Reshaping a minibinder against a DUF4219 protein

The target was a DUF4219 domain-containing protein from malvids, possibly a single domain of it: MASENFVQPAIPCFDGHYDHWSMLMENFLRSKEYWQVVSIGITEPLAGVVLTDAQKIELEGQRLKDLKAKNYLFQAIDRSILETILNKDSSKQIWDSLKKKYQGTARAKRVHLQTLRAEFESLRMKMGESVSAYSARTMAIANKRRIHGEQLEDVIIIEKILRS

The starting design was an 82-residue minibinder: HSSSSQQQQQQDQQDNDGDQGQQQKQIREYAKALRKYVRRVARERIQDLRDNGEDTTIKIELAEHLFKMIDARMVAKLAAAQ

Folding the sequences together gives this model.
Amino acid sequence: MASENFVQPAIPCFDGHYDHWSMLMENFLRSKEYWQVVSIGITEPLAGVVLTDAQKIELEGQRLKDLKAKNYLFQAIDRSILETILNKDSSKQIWDSLKKKYQGTARAKRVHLQTLRAEFESLRMKMGESVSAYSARTMAIANKRRIHGEQLEDVIIIEKILRS
Amino acid sequence: HSSSSQQQQQQDQQDNDGDQGQQQKQIREYAKALRKYVRRVARERIQDLRDNGEDTTIKIELAEHLFKMIDARMVAKLAAAQ
């Protein structure tokens, strides 16, 4: 890969679809080395604990990364959505708020499709079952996968029926 | 086979017969390709069963049923293309 020709990708904009956006934004934050502070956060010292000089430098580095990550999140998230987040003190708080509010619609669809795929893979012709009944059961699951948005090609169904 | 070429011709309402004819041809050629695929896969699977000394009757019946399903699907696609 010719890294000198790599143009920094645009900040992925949040459009309300957390699962797709979060994968793109995580990769962006990883490329900047900010993902740890967003995902894990900053460990604040307990009251009364004296930090070594090395610990102070590390903490200040984490705080700077958090500020930069937070600024990227402010740019990525539409103002109307950002105004609904109650605590924006850290990048982790912003991230977790989006996850809590928006995760699940695409996730539930993905989990349901995974269930249908497993059911499709486990289909076998039952003892005494007619070819028309077996094909109907197979088509019923294939149609459910299509209704839930999967681009299921006819050849996949044909191979399932013929190759078991 | 691409159905997207049909959208570029939607602006010519007087050419609806041409668009329908090309779409019907694409549907029929797709069904022909699917039937060819079924024959190839069925032949391979039936030969595997014979090589293992296993019964082939069910696979032959499945292949015949698939041809009927492809024909029914083609009819439905042709009806939807009107």

The site was mostly helical. The target's Ile158, Ile161 and Leu162 formed a hydrophobic patch, accompanied by Met125, Val131 and Met139 and by the charged Arg146, Asp154, Glu159 and Arg163. The binder faced it with two helices, using residues 30 to 44 of the first and 58 to 73 of the second.

Every structure, gain, loss and neutral result here is a computational estimate, not a measurement. Each variant was built on the best design so far, the baseline, and compared with it.

The first variant put tyrosine in place of Leu66 and glutamate in place of Arg73, and was predicted to be severely damaging. On the binder's second helix, Leu66 had nestled against the target's Ile158, Ile161 and Leu162, while Arg73 had formed a salt bridge with its Asp154. The variant could not be placed reliably. Crowding and charge repulsion were both plausible causes.

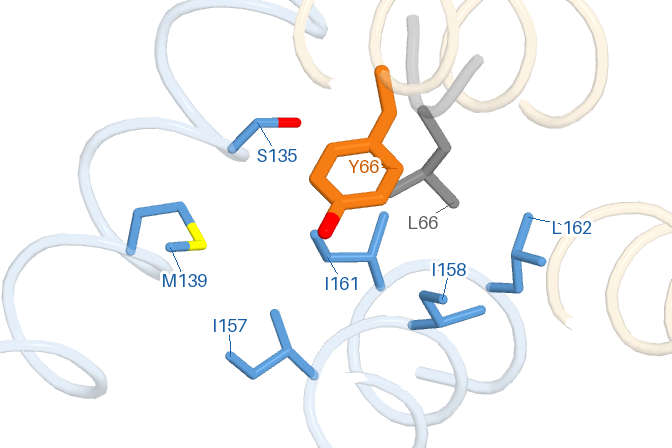
Tyrosine in place of Leu66, overlaid on the earlier pose near Ile158, Ile161 and Leu162, with the old side chain gray, the new one orange and target residues blue. In every panel, a dashed line is a polar contact in that particular model; the discussion ignores those that don't recur across predictions.

With tryptophan in place of Ile58 and glutamine in place of Glu61, the binder was predicted to bind far more weakly. Both sat on the second helix, where Ile58 had rested on the target's Met125 and Glu61 had grazed its Val131. No dependable complex emerged, perhaps because tryptophan was too bulky.

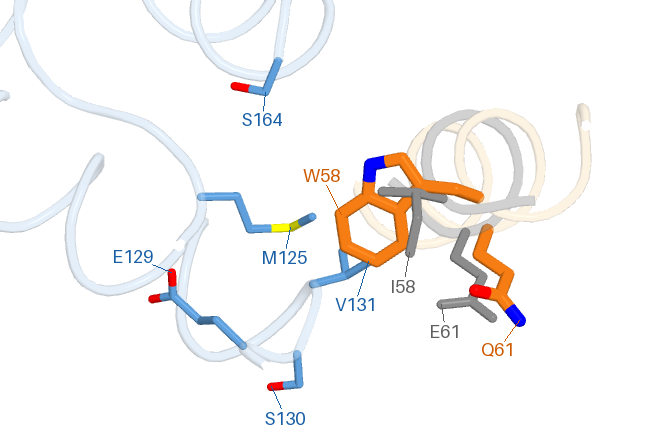
Tryptophan in place of Ile58 and glutamine in place of Glu61, near the target's Met125 and Val131.

Leucine in place of Tyr37, with isoleucine in place of Met69, was far inferior by the score. Tyr37, on the first helix, had covered the target's Val155, Ile158 and Glu159 and hydrogen-bonded to that glutamate. Met69, on the second, had reached the target's Met139. The binding geometry became uncertain, possibly because both replacements have less reach and leucine lacks a hydroxyl.

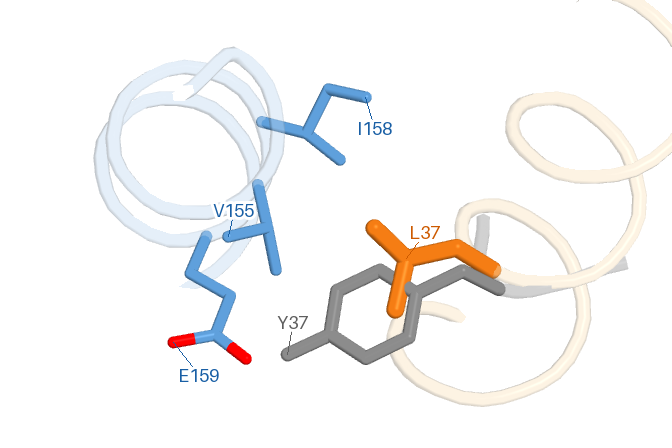
Leucine in place of Tyr37, beside the target's Val155, Ile158 and Glu159.

Tryptophan in place of Glu44 and aspartate in place of Ala63 were predicted to destabilize the complex greatly. Glu44 had formed a salt bridge with the target's Arg163, and Ala63 had brushed its Leu162. There was no trustworthy model to inspect, but an acid beside that hydrophobic residue may have been costly.

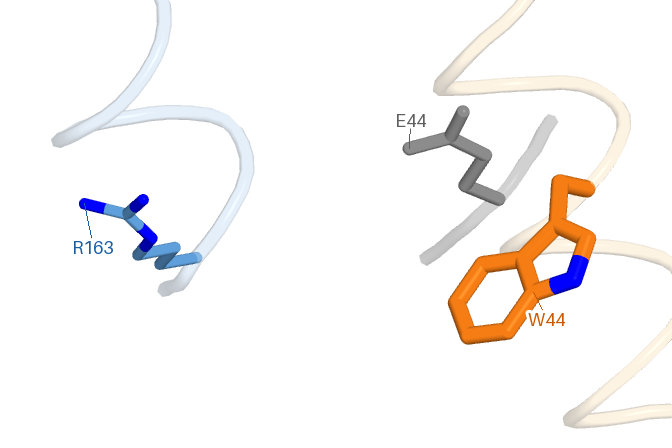
Tryptophan in place of Glu44, beside the target's Arg163.

Valine in place of His65 and alanine in place of Arg73 were predicted to be tolerated, leaving the baseline as it was. His65 had touched the target's Val131 and Ser132, and valine kept only Val131. Alanine gave up the bridge to the target's Asp154 but also removed a positive charge near its Arg146, effects that may have partly cancelled.

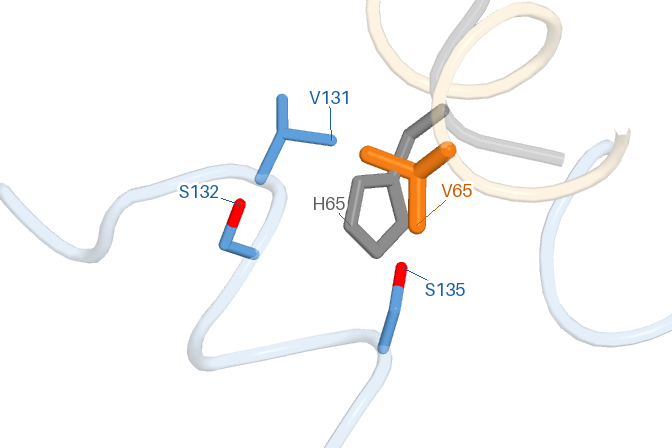
Valine in place of His65, near the target's Val131, Ser132 and Ser135.

Serine in place of Glu44 and glutamine in place of Arg45 came out about level by the score and were not kept. The salt bridge to the target's Arg163 vanished, and position 45 still only skimmed its Leu162. That bridge therefore seemed dispensable, and its loss an unlikely explanation for the earlier result with tryptophan here.

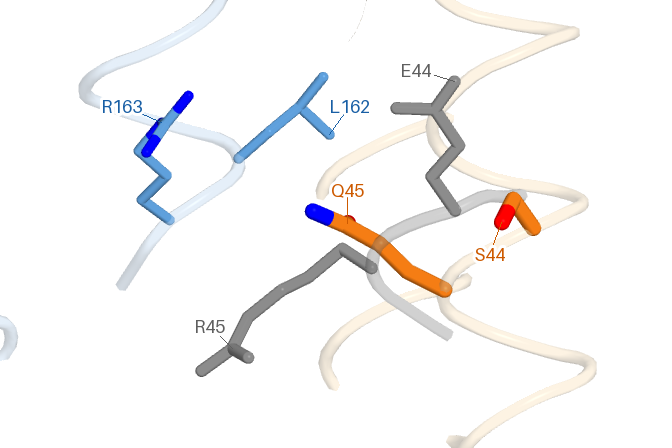
Serine in place of Glu44 and glutamine in place of Arg45, near the target's Leu162 and Arg163.

A variant with leucine in place of Tyr30 and proline in place of Ala63 was predicted to bind much more weakly. No convincing pose remained. Leucine could not reproduce Tyr30's hydrogen bond to the target's Asp154, and proline tends to break helices, so either could have been responsible.

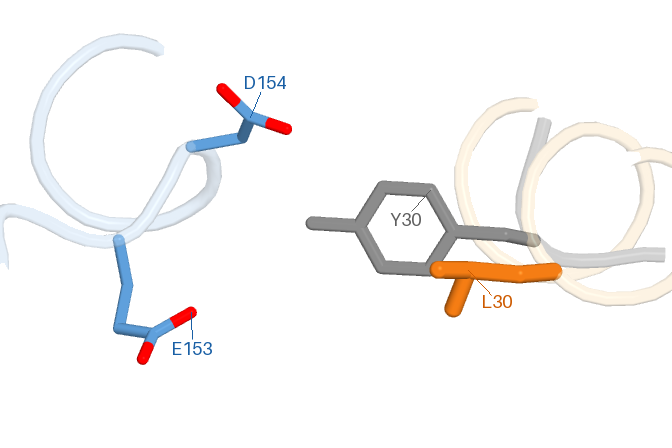
Leucine in place of Tyr30, overlaid on the earlier pose near the target's Glu153 and Asp154.

Arginine in place of Ser3, with valine in place of His65, was predicted to be advantageous and became the baseline. Position 3, in a loop, had no lasting target contact before or after. Val65 again touched the target's Val131, a sensible hydrophobic match, and the binder's Leu62 reached the target's Met125. Both contacts had also appeared in the neutral variant with alanine at 73, so they did not fully explain the gain.

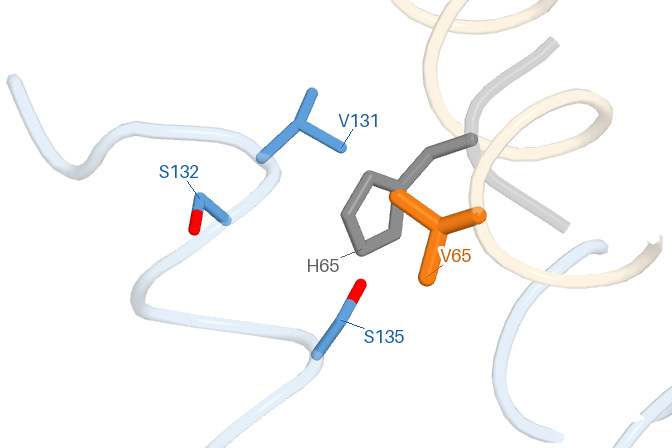
Valine in place of His65, beside the target's Val131, Ser132 and Ser135.

Arginine in place of Leu62 and tryptophan in place of Leu66 were predicted to be highly damaging. Together these leucines had covered the target's Met125, Val131, Ile158, Ile161 and Leu162. The variant found no clear placement, suggesting that the patch could not accommodate this larger pair.

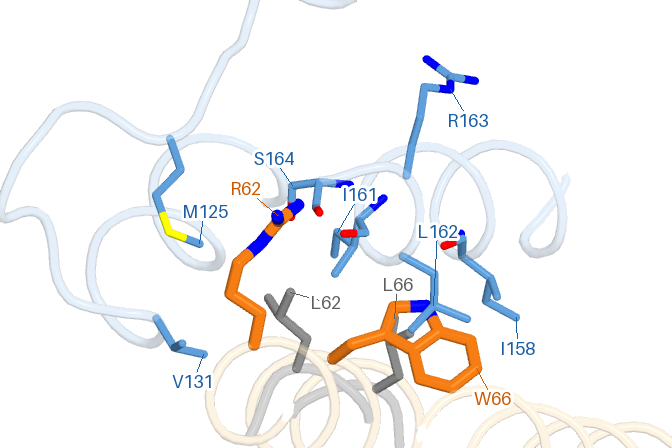
Arginine in place of Leu62 and tryptophan in place of Leu66, overlaid on the earlier pose near the target's Val131, Ile158 and Ile161.

Much weaker binding was predicted for leucine in place of Val41 with valine in place of Arg45. Val41 had pressed against the target's Leu162, which Arg45 only grazed, and the new arrangement was uncertain. Leucine may have crowded a snug contact, or valine, a poorer helix former, may have unsettled the first helix.

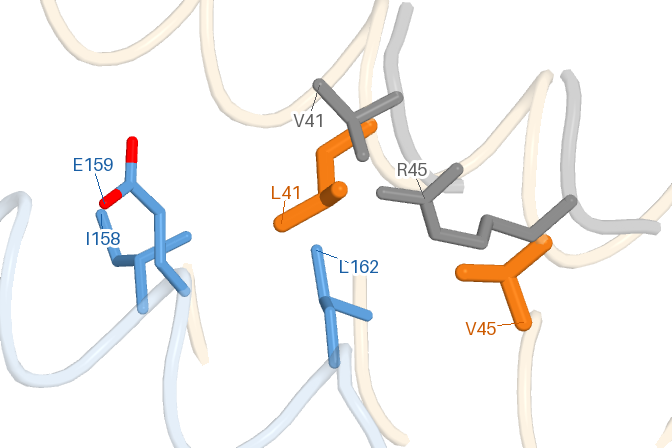
Leucine in place of Val41 and valine in place of Arg45, overlaid on the earlier pose near the target's Leu162.

Leucine in place of Tyr37, now with arginine in place of Glu61, was predicted to destabilize the complex severely. In this baseline Glu61 lay against the target's Val131, and Tyr37 still hydrogen-bonded to its Glu159. Both variants with Leu37 lacked a reliable pose, which suggested that the tyrosine mattered, though neither isolated it.

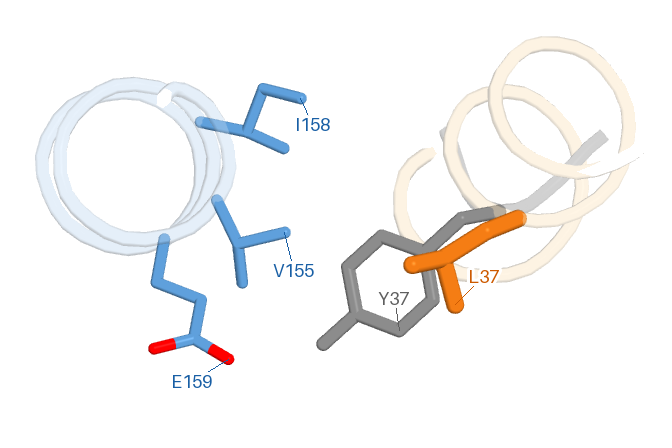
Leucine in place of Tyr37, overlaid on the earlier pose beside the target's Val155, Ile158 and Glu159.

Glutamine in place of Leu66 and leucine in place of Lys77 made a design far inferior by the score. It had no well-defined binding mode. Glutamine would bring a polar amide to the hydrophobic patch, while leucine could not keep the salt bridge Lys77 had made with the target's Asp154.

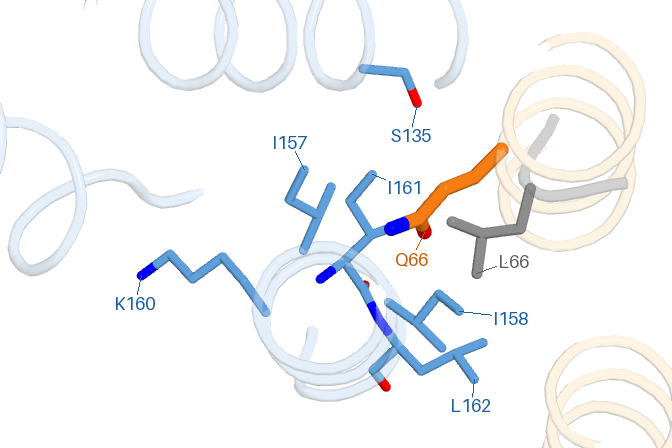
Glutamine in place of Leu66, overlaid on the earlier pose near the target's Ile158, Ile161 and Leu162.

With valine in place of Gln6 and phenylalanine in place of Met69, the binder was predicted to bind more tightly, and both were carried forward. Position 6 had no steady contact either way. Met69 had touched the target's Met139 and Ile157, and the ring kept both while adding Asp154 and Ile158. The binder's Leu34 and Ile70 also met Ile158, although Val38 left it and Tyr30 lost its hydrogen bond. Broader hydrophobic packing was a plausible explanation, but the substitutions were not tested separately.

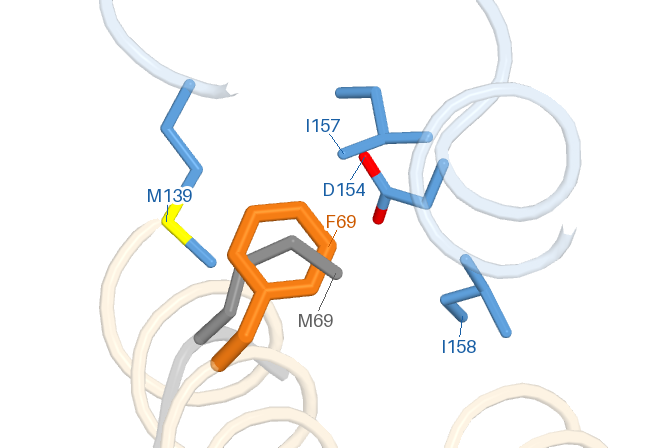
Phenylalanine in place of Met69, among the target's Met139, Asp154, Ile157 and Ile158.

Alanine in place of Leu62 and arginine in place of Leu66 were predicted to be very damaging. Leu62 had been touching the target's Val131, Ile161 and Ser164, and the variant could not be positioned with confidence. Alanine probably left a gap, while arginine would have carried a charge into the hydrophobic center.

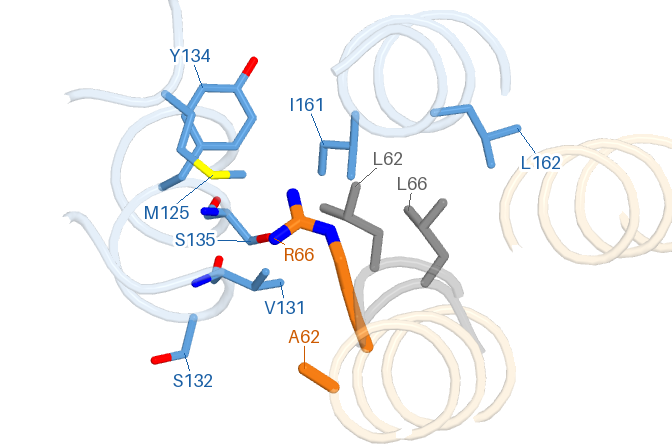
Alanine in place of Leu62 and arginine in place of Leu66, overlaid on the earlier pose near the target's Val131, Ile161 and Leu162.

Valine in place of Lys59 and lysine in place of Leu62 were predicted to stabilize the complex, giving a new baseline. Lys59 had hydrogen-bonded to the backbone of the target's Ser164, whereas valine made no persistent contact. Lys62 kept the packing against the target's Val131 and Ile161 and added a hydrogen bond to the Ile161 backbone. Its hydrocarbon stem seemed to stand in for leucine while its amine supplied a donor. Elsewhere, the binder's Tyr30 regained its bond to the target's Asp154 and Lys77 lost its bridge.

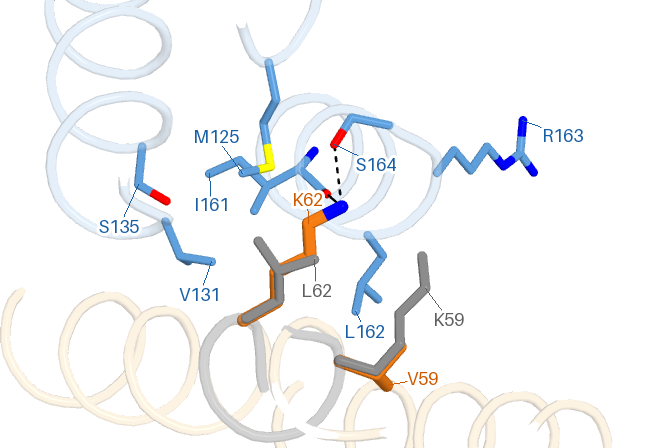
Valine in place of Lys59 and lysine in place of Leu62, near the target's Val131, Ile161 and Ser164.

Arginine in place of Leu34, with tyrosine in place of Lys62, proved far inferior by the score. Arg34 added the target's Val155 to its Ile158 contact, and Tyr62 added Met125 and Ser164. However, the hydrogen bonds from binder positions 62 and 30 disappeared. Those losses, or a charge against hydrophobic residues, may have outweighed the extra packing.

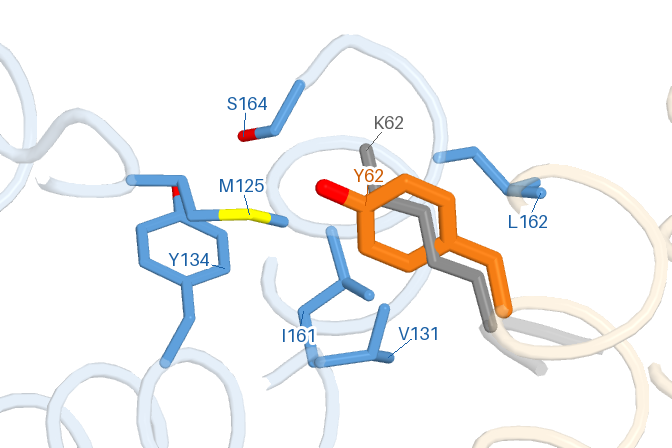
Tyrosine in place of Lys62, near the target's Met125, Val131, Ile161 and Ser164.

Glutamate in place of both Leu66 and Arg73 was predicted to weaken binding greatly. Glu66 touched the same hydrophobic residues as leucine, probably at the cost of stripping water from a charge. Glu73 formed a salt bridge with the target's Arg146 but now sat near the like charge of its Asp154, exchanging one repulsion for another.

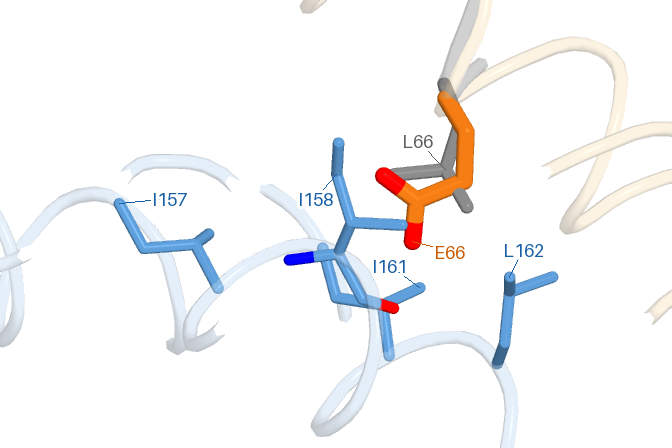
Glutamate in place of Leu66, against the target's Ile158, Ile161 and Leu162.

Phenylalanine in place of Leu34 and glutamate in place of Lys62 were predicted to be strongly damaging. Phe34 reached the target's Val155 as well as Ile158. Glu62 kept lysine's packing and hydrogen-bonded to the target's Ser164, but lost the bond to the Ile161 backbone. A carboxylate cannot donate to a backbone carbonyl, which may have mattered, as may the extra bulk at 34.

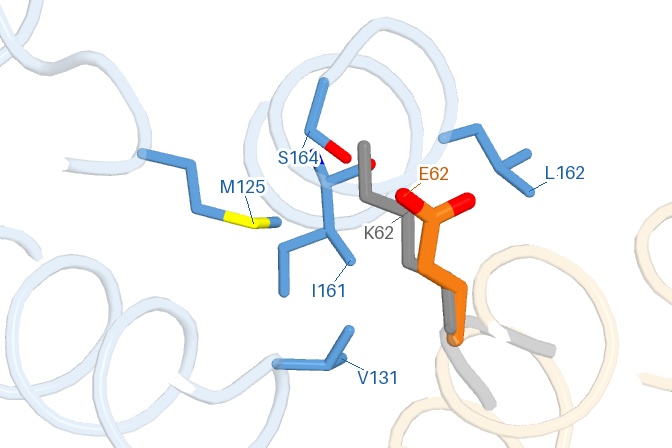
Glutamate in place of Lys62, near the target's Val131, Ile161 and Ser164.

The best design overall carried Arg3, Val6, Val59, Lys62, Val65 and Phe69. It was far superior to the start by the score, and its interface was modelled with confidence.

Its sequence was: HSRSSVQQQQQDQQDNDGDQGQQQKQIREYAKALRKYVRRVARERIQDLRDNGEDTTIVIEKAEVLFKFIDARMVAKLAAAQ

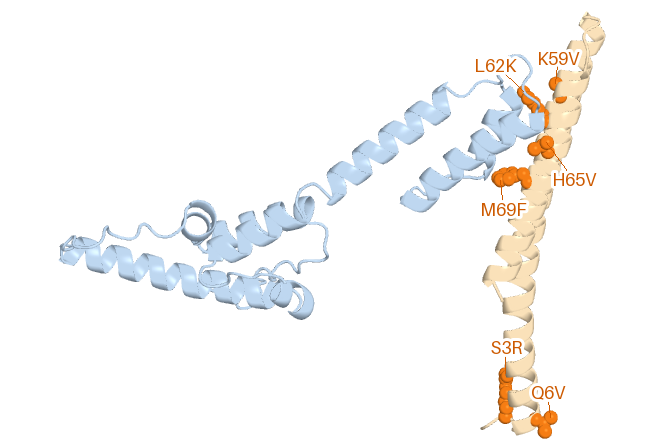
The whole final complex, with the target pale blue, the binder pale orange and side chains that differ from the start as orange spheres.

The predictions favored a hydrophobic center over the target's Ile158, Ile161 and Leu162, built from the binder's Leu66 with Leu34, Val41 and Ile70 in support. They favored an aromatic ring at 69, reaching the target's Met139 and Ile157, and compact hydrophobic residues at 58 and 65, near its Met125 and Val131.

Around that center, the preferred side chains made polar bonds, often while packing: Lys62 to the backbone of the target's Ile161, Tyr37 to its Glu159, and Tyr30 and Arg73 to its Asp154. The salt bridge from binder position 44 appeared optional.

Because substitutions came in pairs, these preferences remain inferences. The predictions argued against aromatic, polar or charged residues at 66, leucine for either interface tyrosine, aspartate or proline at 63, and more bulk at 34, 41 or 58. They favored side chains that matched the target's chemistry over those that simply touched more of it.